Changes to a minibinder against Drosophila cuticular protein 47Eg

The target, cuticular protein 47Eg of Drosophila melanogaster: NEDANVLRAEQQVNVDGFAYAVELDNSVNVQQKGDLNGEEWVVKGSQSWTSPENVPVSIQYIADANGYQVVSANPPLPTPPPIPEAIQRSLEYIAAHPPSQ

The starting design, a three-helix minibinder of 70 residues: GPDSYLSHDEFMEILAAMAALGKRFTPEERVELFRLQRRLTIEMVLNGGMIDMDSPNFRRMMEIIARALQ

The predicted pose of the binder on its target:
């Protein structure tokens, strides 16, 4: 990771939801908000940064019980596979690679 | 190694699965998950859009998710 200075950092977290915003001086900007909507969990967010290839990237998304949905992306993202493959892969990796002690 | 990372898309799919499990988490787990989610999102952006699966924050998040899947 590069050393980047925080220009802005705001956060609110409680049992019913969260919101945060972080801006770094290297073009990283992250915003997320999560709420319970009745019995369903909804997260909305936006992220922007510069790729290692020096290309600006921005993503806006919604994640809820119906899955991950990209609202907009520039450059366009490939369509992700349906979950649970990412969960399965992560659990398999962790099981195969216990933490260092 | 490249096998120790999750892509941005994979991490977002985990967040969607976590949303689907929301009712199975205790209130304390939900607060912890929100804080972990924030930390991991920042880690991901600083790591070129990828999550290091060796991150203690990631391991803790997956531990909570695994409990809820039981």
């Amino acid at each position: 990771n590069e050393d980047a200075n925080v220009l802005r950092a705001e956060q609110q977290v409680n049992v019913d939801g969260f919101a945060y915003a972080v801006e770094l001086d290297n073009s990283v900007n992250v915003q997320q908000k999560g709420d319970l909507n009745g019995e369903e969990w909804v997260v909305k967010g936006s992220q922007s940064w510069t790729s290692p290839e020096n290309v600006p990237v921005s993503i806006q998304y919604i994640a809820d019980a119906n899955g991950y949905q990209v609202v907009s992306a520039n450059p366009p993202l490939p369509t992700p596979p349906p979950i649970p493959e990412a969960i399965q892969r992560s659990l398999e990796y962790i099981a195969a690679h216990p933490p260092s002690q | 190694g490249p096998d120790s990372y999750l892509s941005h898309d994979e991490f977002m799919e985990i967040l969607a699965a976590m949303a689907a499990l929301g009712k199975r988490f205790t209130p304390e787990e939900r607060v912890e998950l929100f804080r972990l989610q924030r930390r991991l999102t920042i880690e991901m952006v600083l790591n070129g859009g990828m999550i290091d699966m060796d991150s203690p924050n990631f391991r803790r998040m997956m531990e909570i998710i695994a409990r809820a899947l039981q």

The site on the target comprised strands rich in valines and aromatic residues, their neighbouring loops, and a proline-rich stretch leading into a helix. Every structure and binding effect described here was computed, and none was measured. The starting design, which could not be placed reliably on the target, was the first incumbent, meaning the best design so far. Each mutant was made from the incumbent and compared with it.

1. With Q to F at position 37 and I to Y at position 42, the target was predicted to find the binder a looser partner. Both changes put aromatic rings on the binder's second helix. Neither design settled into a trustworthy pose, so no contacts could explain the loss, and the changes were dropped.

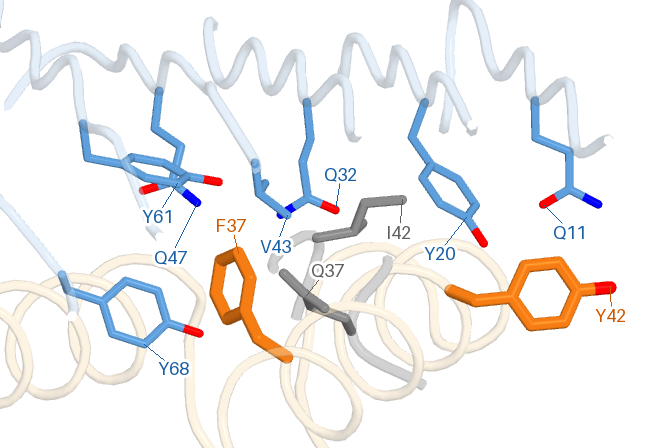
Q to F at position 37 and I to Y at position 42, with old side chains gray, new ones orange, and target residues including Y20, Q47 and Y61 blue. These views use one predicted model apiece and draw its polar contacts as dashes; a bond that most other predictions lack is treated as absent in the text.

2. The binder bearing K to Y at position 23 and R to W at position 35 was predicted to stick worse than the incumbent. Aromatics replaced positive charges in the first loop and second helix. The placement remained too uncertain to suggest a cause, and the starting design stayed.

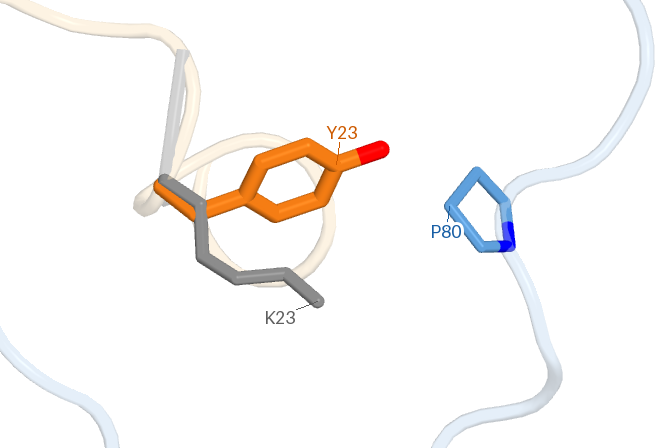
K to Y at position 23 near target P80, with the earlier binder overlaid on the mutant's pose.

3. After A to N at position 19 and F to A at position 34, the binder was predicted to hold on far more tightly than the incumbent. A defined pose emerged. Binder N19, in the first helix, lay against target V70 and hydrogen-bonded to its backbone. Binder A34, in the second, touched target V43 and bonded through its own backbone to target Q32. Removing the bulky ring may have let that helix seat against the strands, although this mutant alone could not apportion the credit. Both changes were kept.

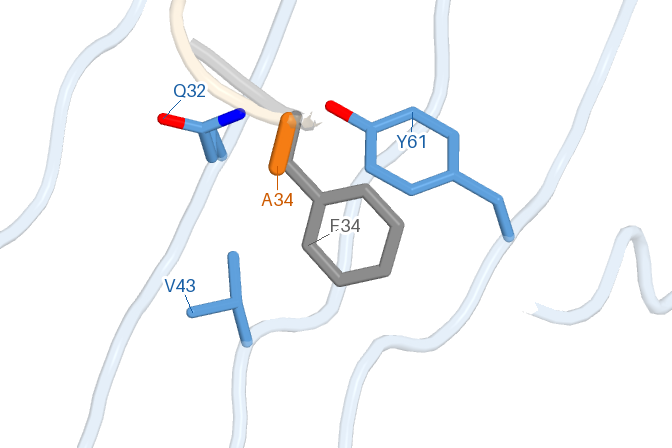
F to A at position 34 near target Q32, V43 and Y61, with the earlier binder overlaid on the mutant's pose.

4. Relative to the incumbent, R to Q at position 38 and M to F at position 62 gave an equivalent predicted binder. In the second helix, the arginine had contacted target Y20, V30 and Q32. Glutamine left Y20 and hydrogen-bonded to target Y61 and the backbone of target Q31 and S46. In the third helix, phenylalanine covered target I87, S90, L91 and I94, as methionine had. The rearrangement brought no net benefit, and neither change was kept.

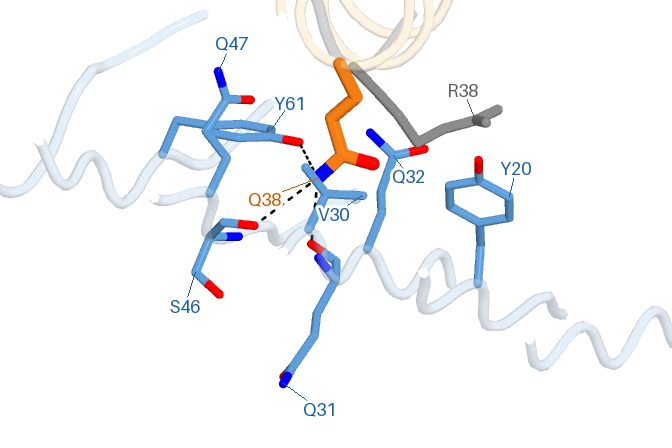
R to Q at position 38, with target Y20, V30, Q32 and Y61.

5. With N to A at position 19, the target was expected to find the binder a looser partner. This reversion isolated the asparagine. Alanine still touched target V70 and also met target Y68, but it could not hydrogen-bond to the V70 backbone. That bond therefore seemed worth more than the added packing, and binder N19 stayed.

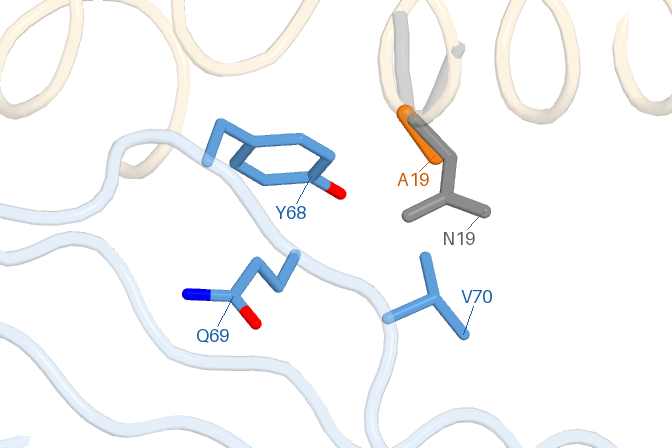
N to A at position 19, beside target Y68, Q69 and V70.

6. The binder bearing N to V at position 19 and G to L at position 49 was modelled as sticking far worse than the incumbent. Like alanine, valine rested on target Y68 and V70 without the hydrogen bond, and the backbone link from binder G22 to target Y68 also disappeared. Leucine pressed on target P52, which the loop glycine had only grazed. Lost bonds and a strained loop could each have contributed, and both changes were discarded.

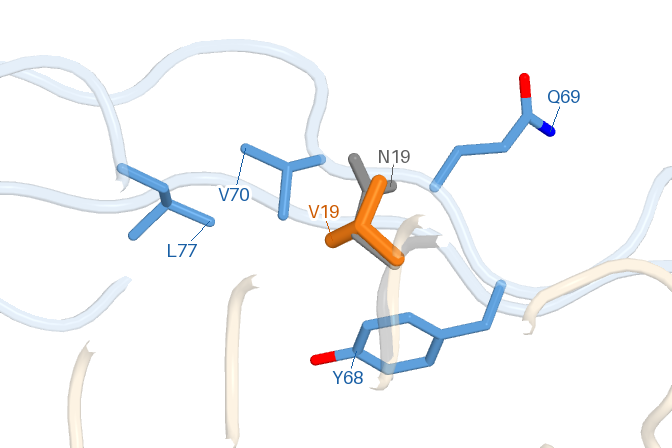
N to V at position 19, with target Y68, V70 and L77.

7. After M to L at position 18, the computed hold was about as tight as the incumbent's. Either side chain reached from the first helix to target Y68, suggesting that one medium-sized hydrophobic residue served as well as the other against that ring. Methionine was retained.

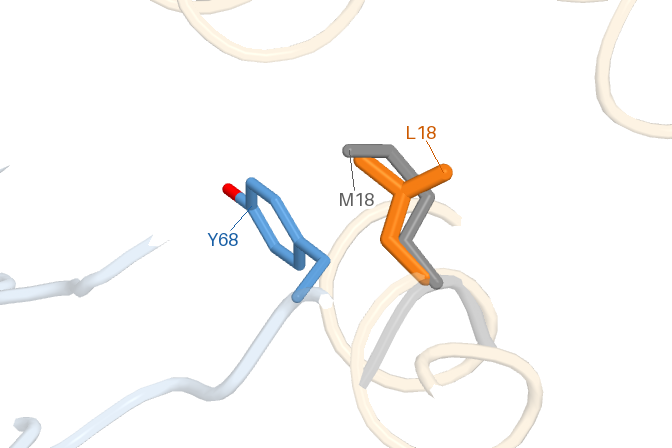
M to L at position 18, next to target Y68.

8. Relative to the incumbent, R to A at position 38 and R to D at position 39 made a slightly better predicted binder. Alanine kept the contact with target V30 while giving up target Y20 and Q32. Binder R39 had lacked a consistent partner, whereas aspartate hydrogen-bonded to target Y20. Along the same helix, binder R35 picked up target Q11 and Y20, and binder L46 met target L24. Thinning a cluster of arginines may have helped R35 settle, and the two changes went forward together.

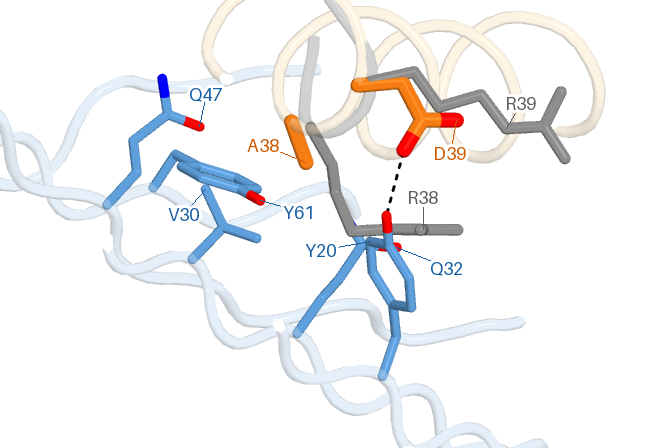
R to A at position 38 and R to D at position 39, with target Y20, V30 and Q32.

9. With Q to K at position 37, the target was predicted to find the binder a looser partner. Lysine preserved the glutamine's hydrogen bonds to target Q47 and Y68 and its packing against target Q47 and Y61, and added packing against Y68. The contacts thus did not explain the loss, though partly burying a charge may have been costly. Glutamine stayed.

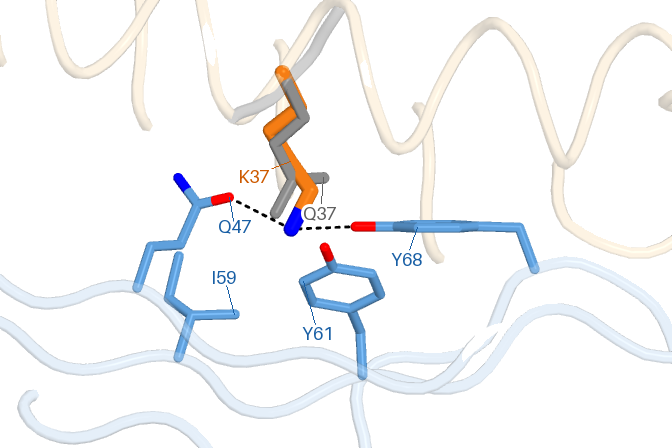
Q to K at position 37, among target Q47, I59, Y61 and Y68.

10. The binder bearing R to Y at position 59 was expected to stick about as well as the incumbent. Both residues leaned from the third helix onto target I94. Tyrosine traded a hydrogen bond to the backbone of target H97 for contact with target P99, apparently an even exchange, and it was not adopted.

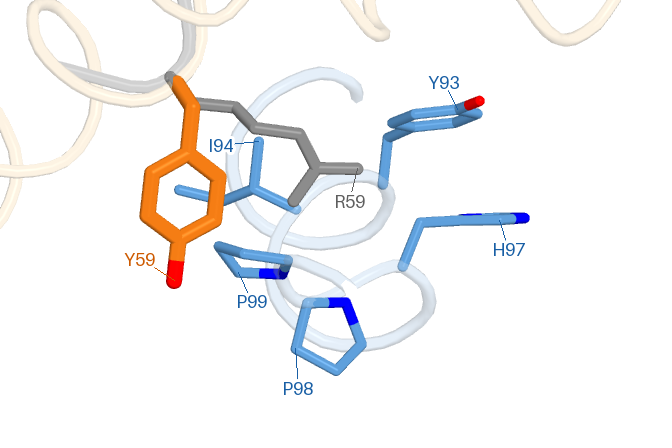
R to Y at position 59, with target I94, H97 and P99.

11. After T to W at position 41, the binder was predicted to hold on far more loosely than the incumbent. The threonine, in the second helix, had hydrogen-bonded to target Q47 and sat against target W49. Tryptophan spread across target V30, Q47, S48, W49, V57 and I59 and bonded to the S48 backbone. However, the Q47 bond vanished, and binder H8 lost its bond to target W49 and its packing on target S51 and P52. The large ring probably disturbed a close fit, and it was rejected.

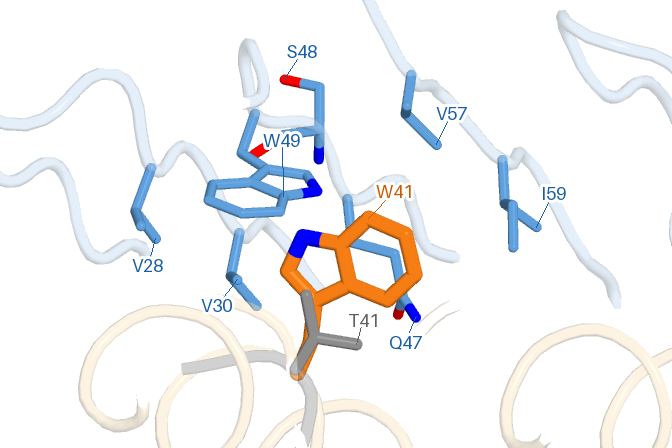
T to W at position 41, with target V30, Q47, W49 and I59.

12. Relative to the incumbent, M to W at position 12 and R to N at position 30 made a poorer predicted binder. In the first helix, tryptophan kept target W49 but exchanged target P78 for a wider patch including V57, I59 and L77. In the second, asparagine kept the arginine's bond to the backbone of target D64 but lost that to target A65. Binder V31, A38 and V45 also shed contacts, perhaps because their helix shifted. Neither change was isolated or kept.

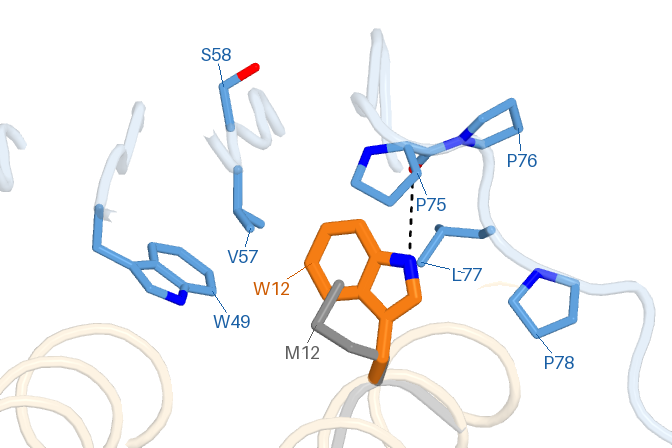
M to W at position 12, with target W49, V57, L77 and P78.

13. With G to A at position 22 and L to N at position 46, the target was expected to find the binder a looser partner. The loop glycine had bonded backbone to backbone with target Y68, whereas alanine merely brushed that region, possibly because it disfavoured the required loop shape. At the end of the second helix, asparagine replaced packing on target L24 with a hydrogen bond to target N26. The effects could not be separated, and the incumbent stood.

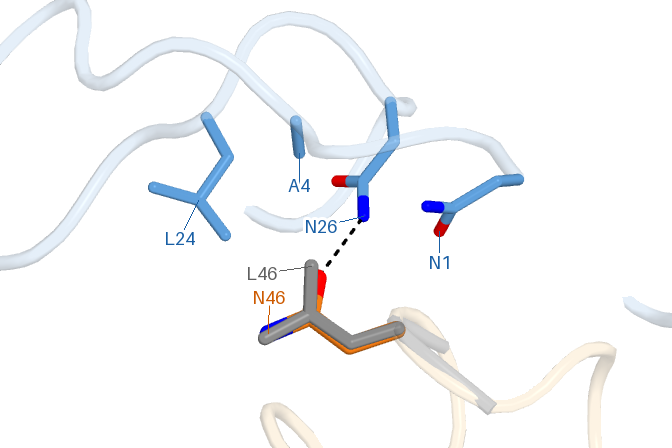
L to N at position 46, near target L24 and N26.

14. The binder bearing L to S at position 46 was predicted to stick better than the incumbent. Serine likewise exchanged target L24 for a hydrogen bond to target N26, with no other contacts gained or lost. A small polar residue seemed to suit this edge of the site, which cast suspicion on the glycine replacement in the previous mutant, although asparagine might simply have fitted less well. Serine was carried forward.

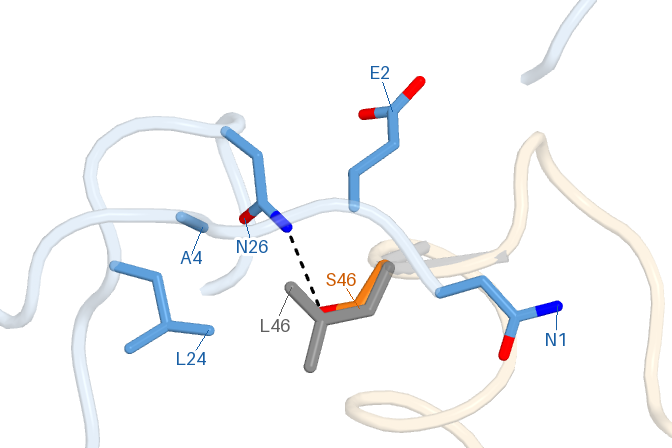
L to S at position 46, near target E2, L24 and N26.

15. After Q to H at position 37 and S to L at position 46, the modelled hold was far looser than the incumbent's. Histidine kept the hydrogen bonds to target Q47 and Y68 but no longer packed against Y68. Leucine returned to target L24 and gained a backbone bond with target E2, at the expense of the bond to target N26. Undoing the serine presumably explained part of the loss, leaving the histidine's share uncertain. Both were dropped.

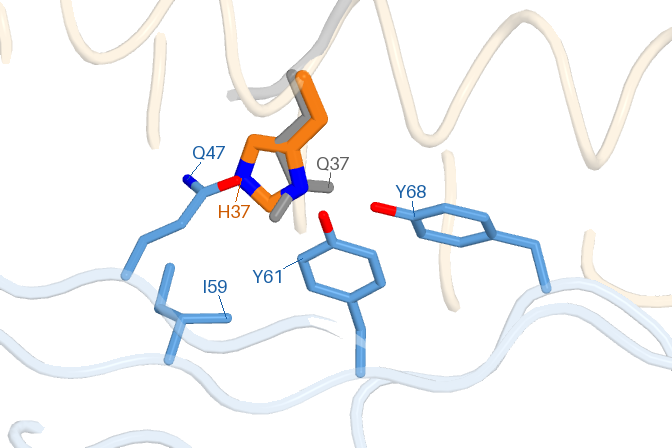
Q to H at position 37, with target Q47, Y61 and Y68.

16. Relative to the incumbent, R to W at position 30 and N to Q at position 47 made a poorer computed binder. Tryptophan lay along the target turn from A63 to Y68 but forfeited the arginine's bonds to the backbone of target D64 and A65. Binder position 47, in a loop, had little contact either way, so those bonds were the likelier cause, though an unproven one. The incumbent remained.

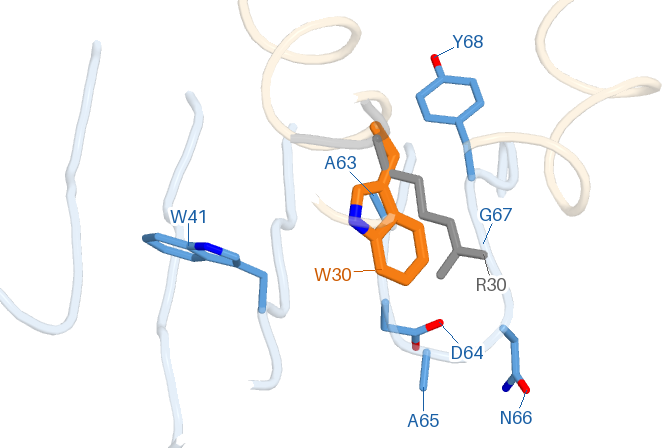
R to W at position 30, along target residues A63 to Y68.

17. With V to A at position 45, the target was predicted to find the binder a far looser partner. The valine, late in the second helix, had nestled among target N26, V28 and W49, while alanine reached only V28. Binder A38 and T41 lost packing too. The branched side chain appeared to fill a largely hydrophobic hollow and steady the helix, and it was retained.

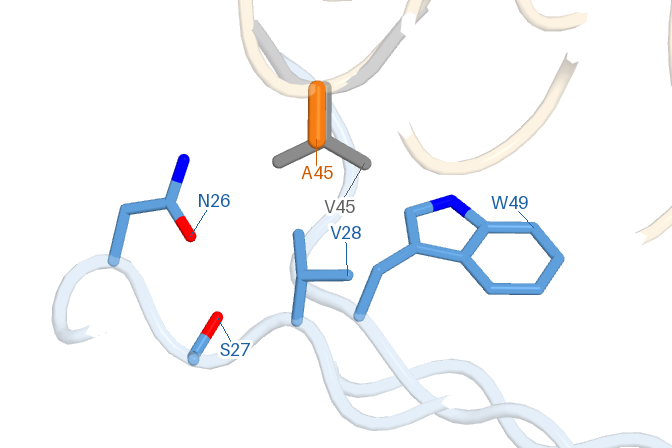
V to A at position 45, with target N26, V28 and W49.

18. The binder bearing K to Q at position 23 and Q to D at position 37 was expected to stick worse than the incumbent. The loop lysine had rested on target N66, which glutamine scarcely reached. Aspartate still hydrogen-bonded to target Q47 and Y68 but lost the packing against them and target Y61. A short, charged residue may have suited these aromatic surroundings poorly, but either change could have mattered, and neither was kept.

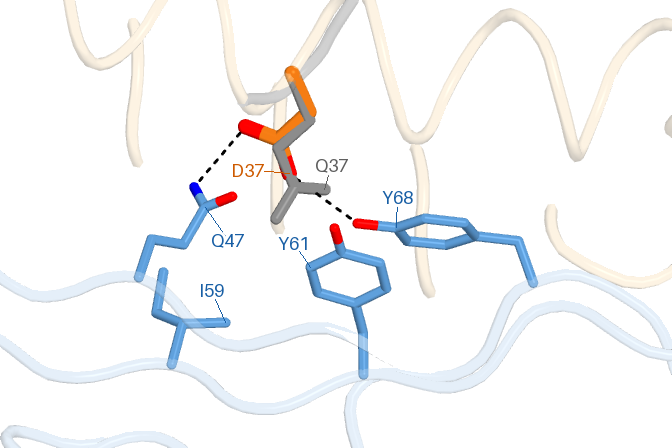
Q to D at position 37, with target Q47, Y61 and Y68.

The best design overall was mutant 14: GPDSYLSHDEFMEILAAMNALGKRFTPEERVELARLQADLTIEMVSNGGMIDMDSPNFRRMMEIIARALQ

It was predicted to bind far better than the start, and carried A to N at position 19, F to A at position 34, R to A at position 38, R to D at position 39 and L to S at position 46.

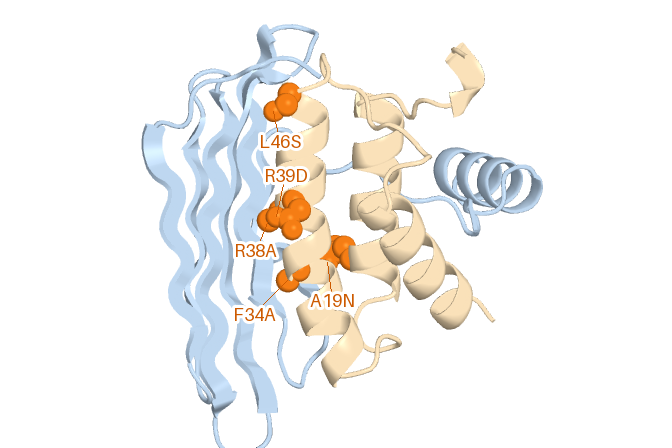
The whole final complex, with the target pale blue, the binder pale orange and side chains that differ from the start as orange spheres.

The predictions favoured a binder whose second helix lay closely against the target's strands. Single changes supported a branched hydrophobic valine at position 45 against target V28 and W49, a compact threonine at 41 and a neutral glutamine at 37 bonding to target Q47, and a small polar serine at 46 facing target N26. Alanines at 34 and 38 and aspartate at 39 belonged to favoured pairs, so their individual worth was less certain.

Elsewhere, the predictions favoured hydrogen bonds to the target's backbone, most clearly from binder N19 and more tentatively from binder G22 and R30. The third helix covered target I87 and I94 with hydrophobic side chains, and binder positions 18, 59 and probably 62 tolerated the replacements tried. The things to avoid were great bulk at binder position 41, a smaller side chain at 45, charge at 37, and trading bonds to the target's backbone for extra hydrophobic contact.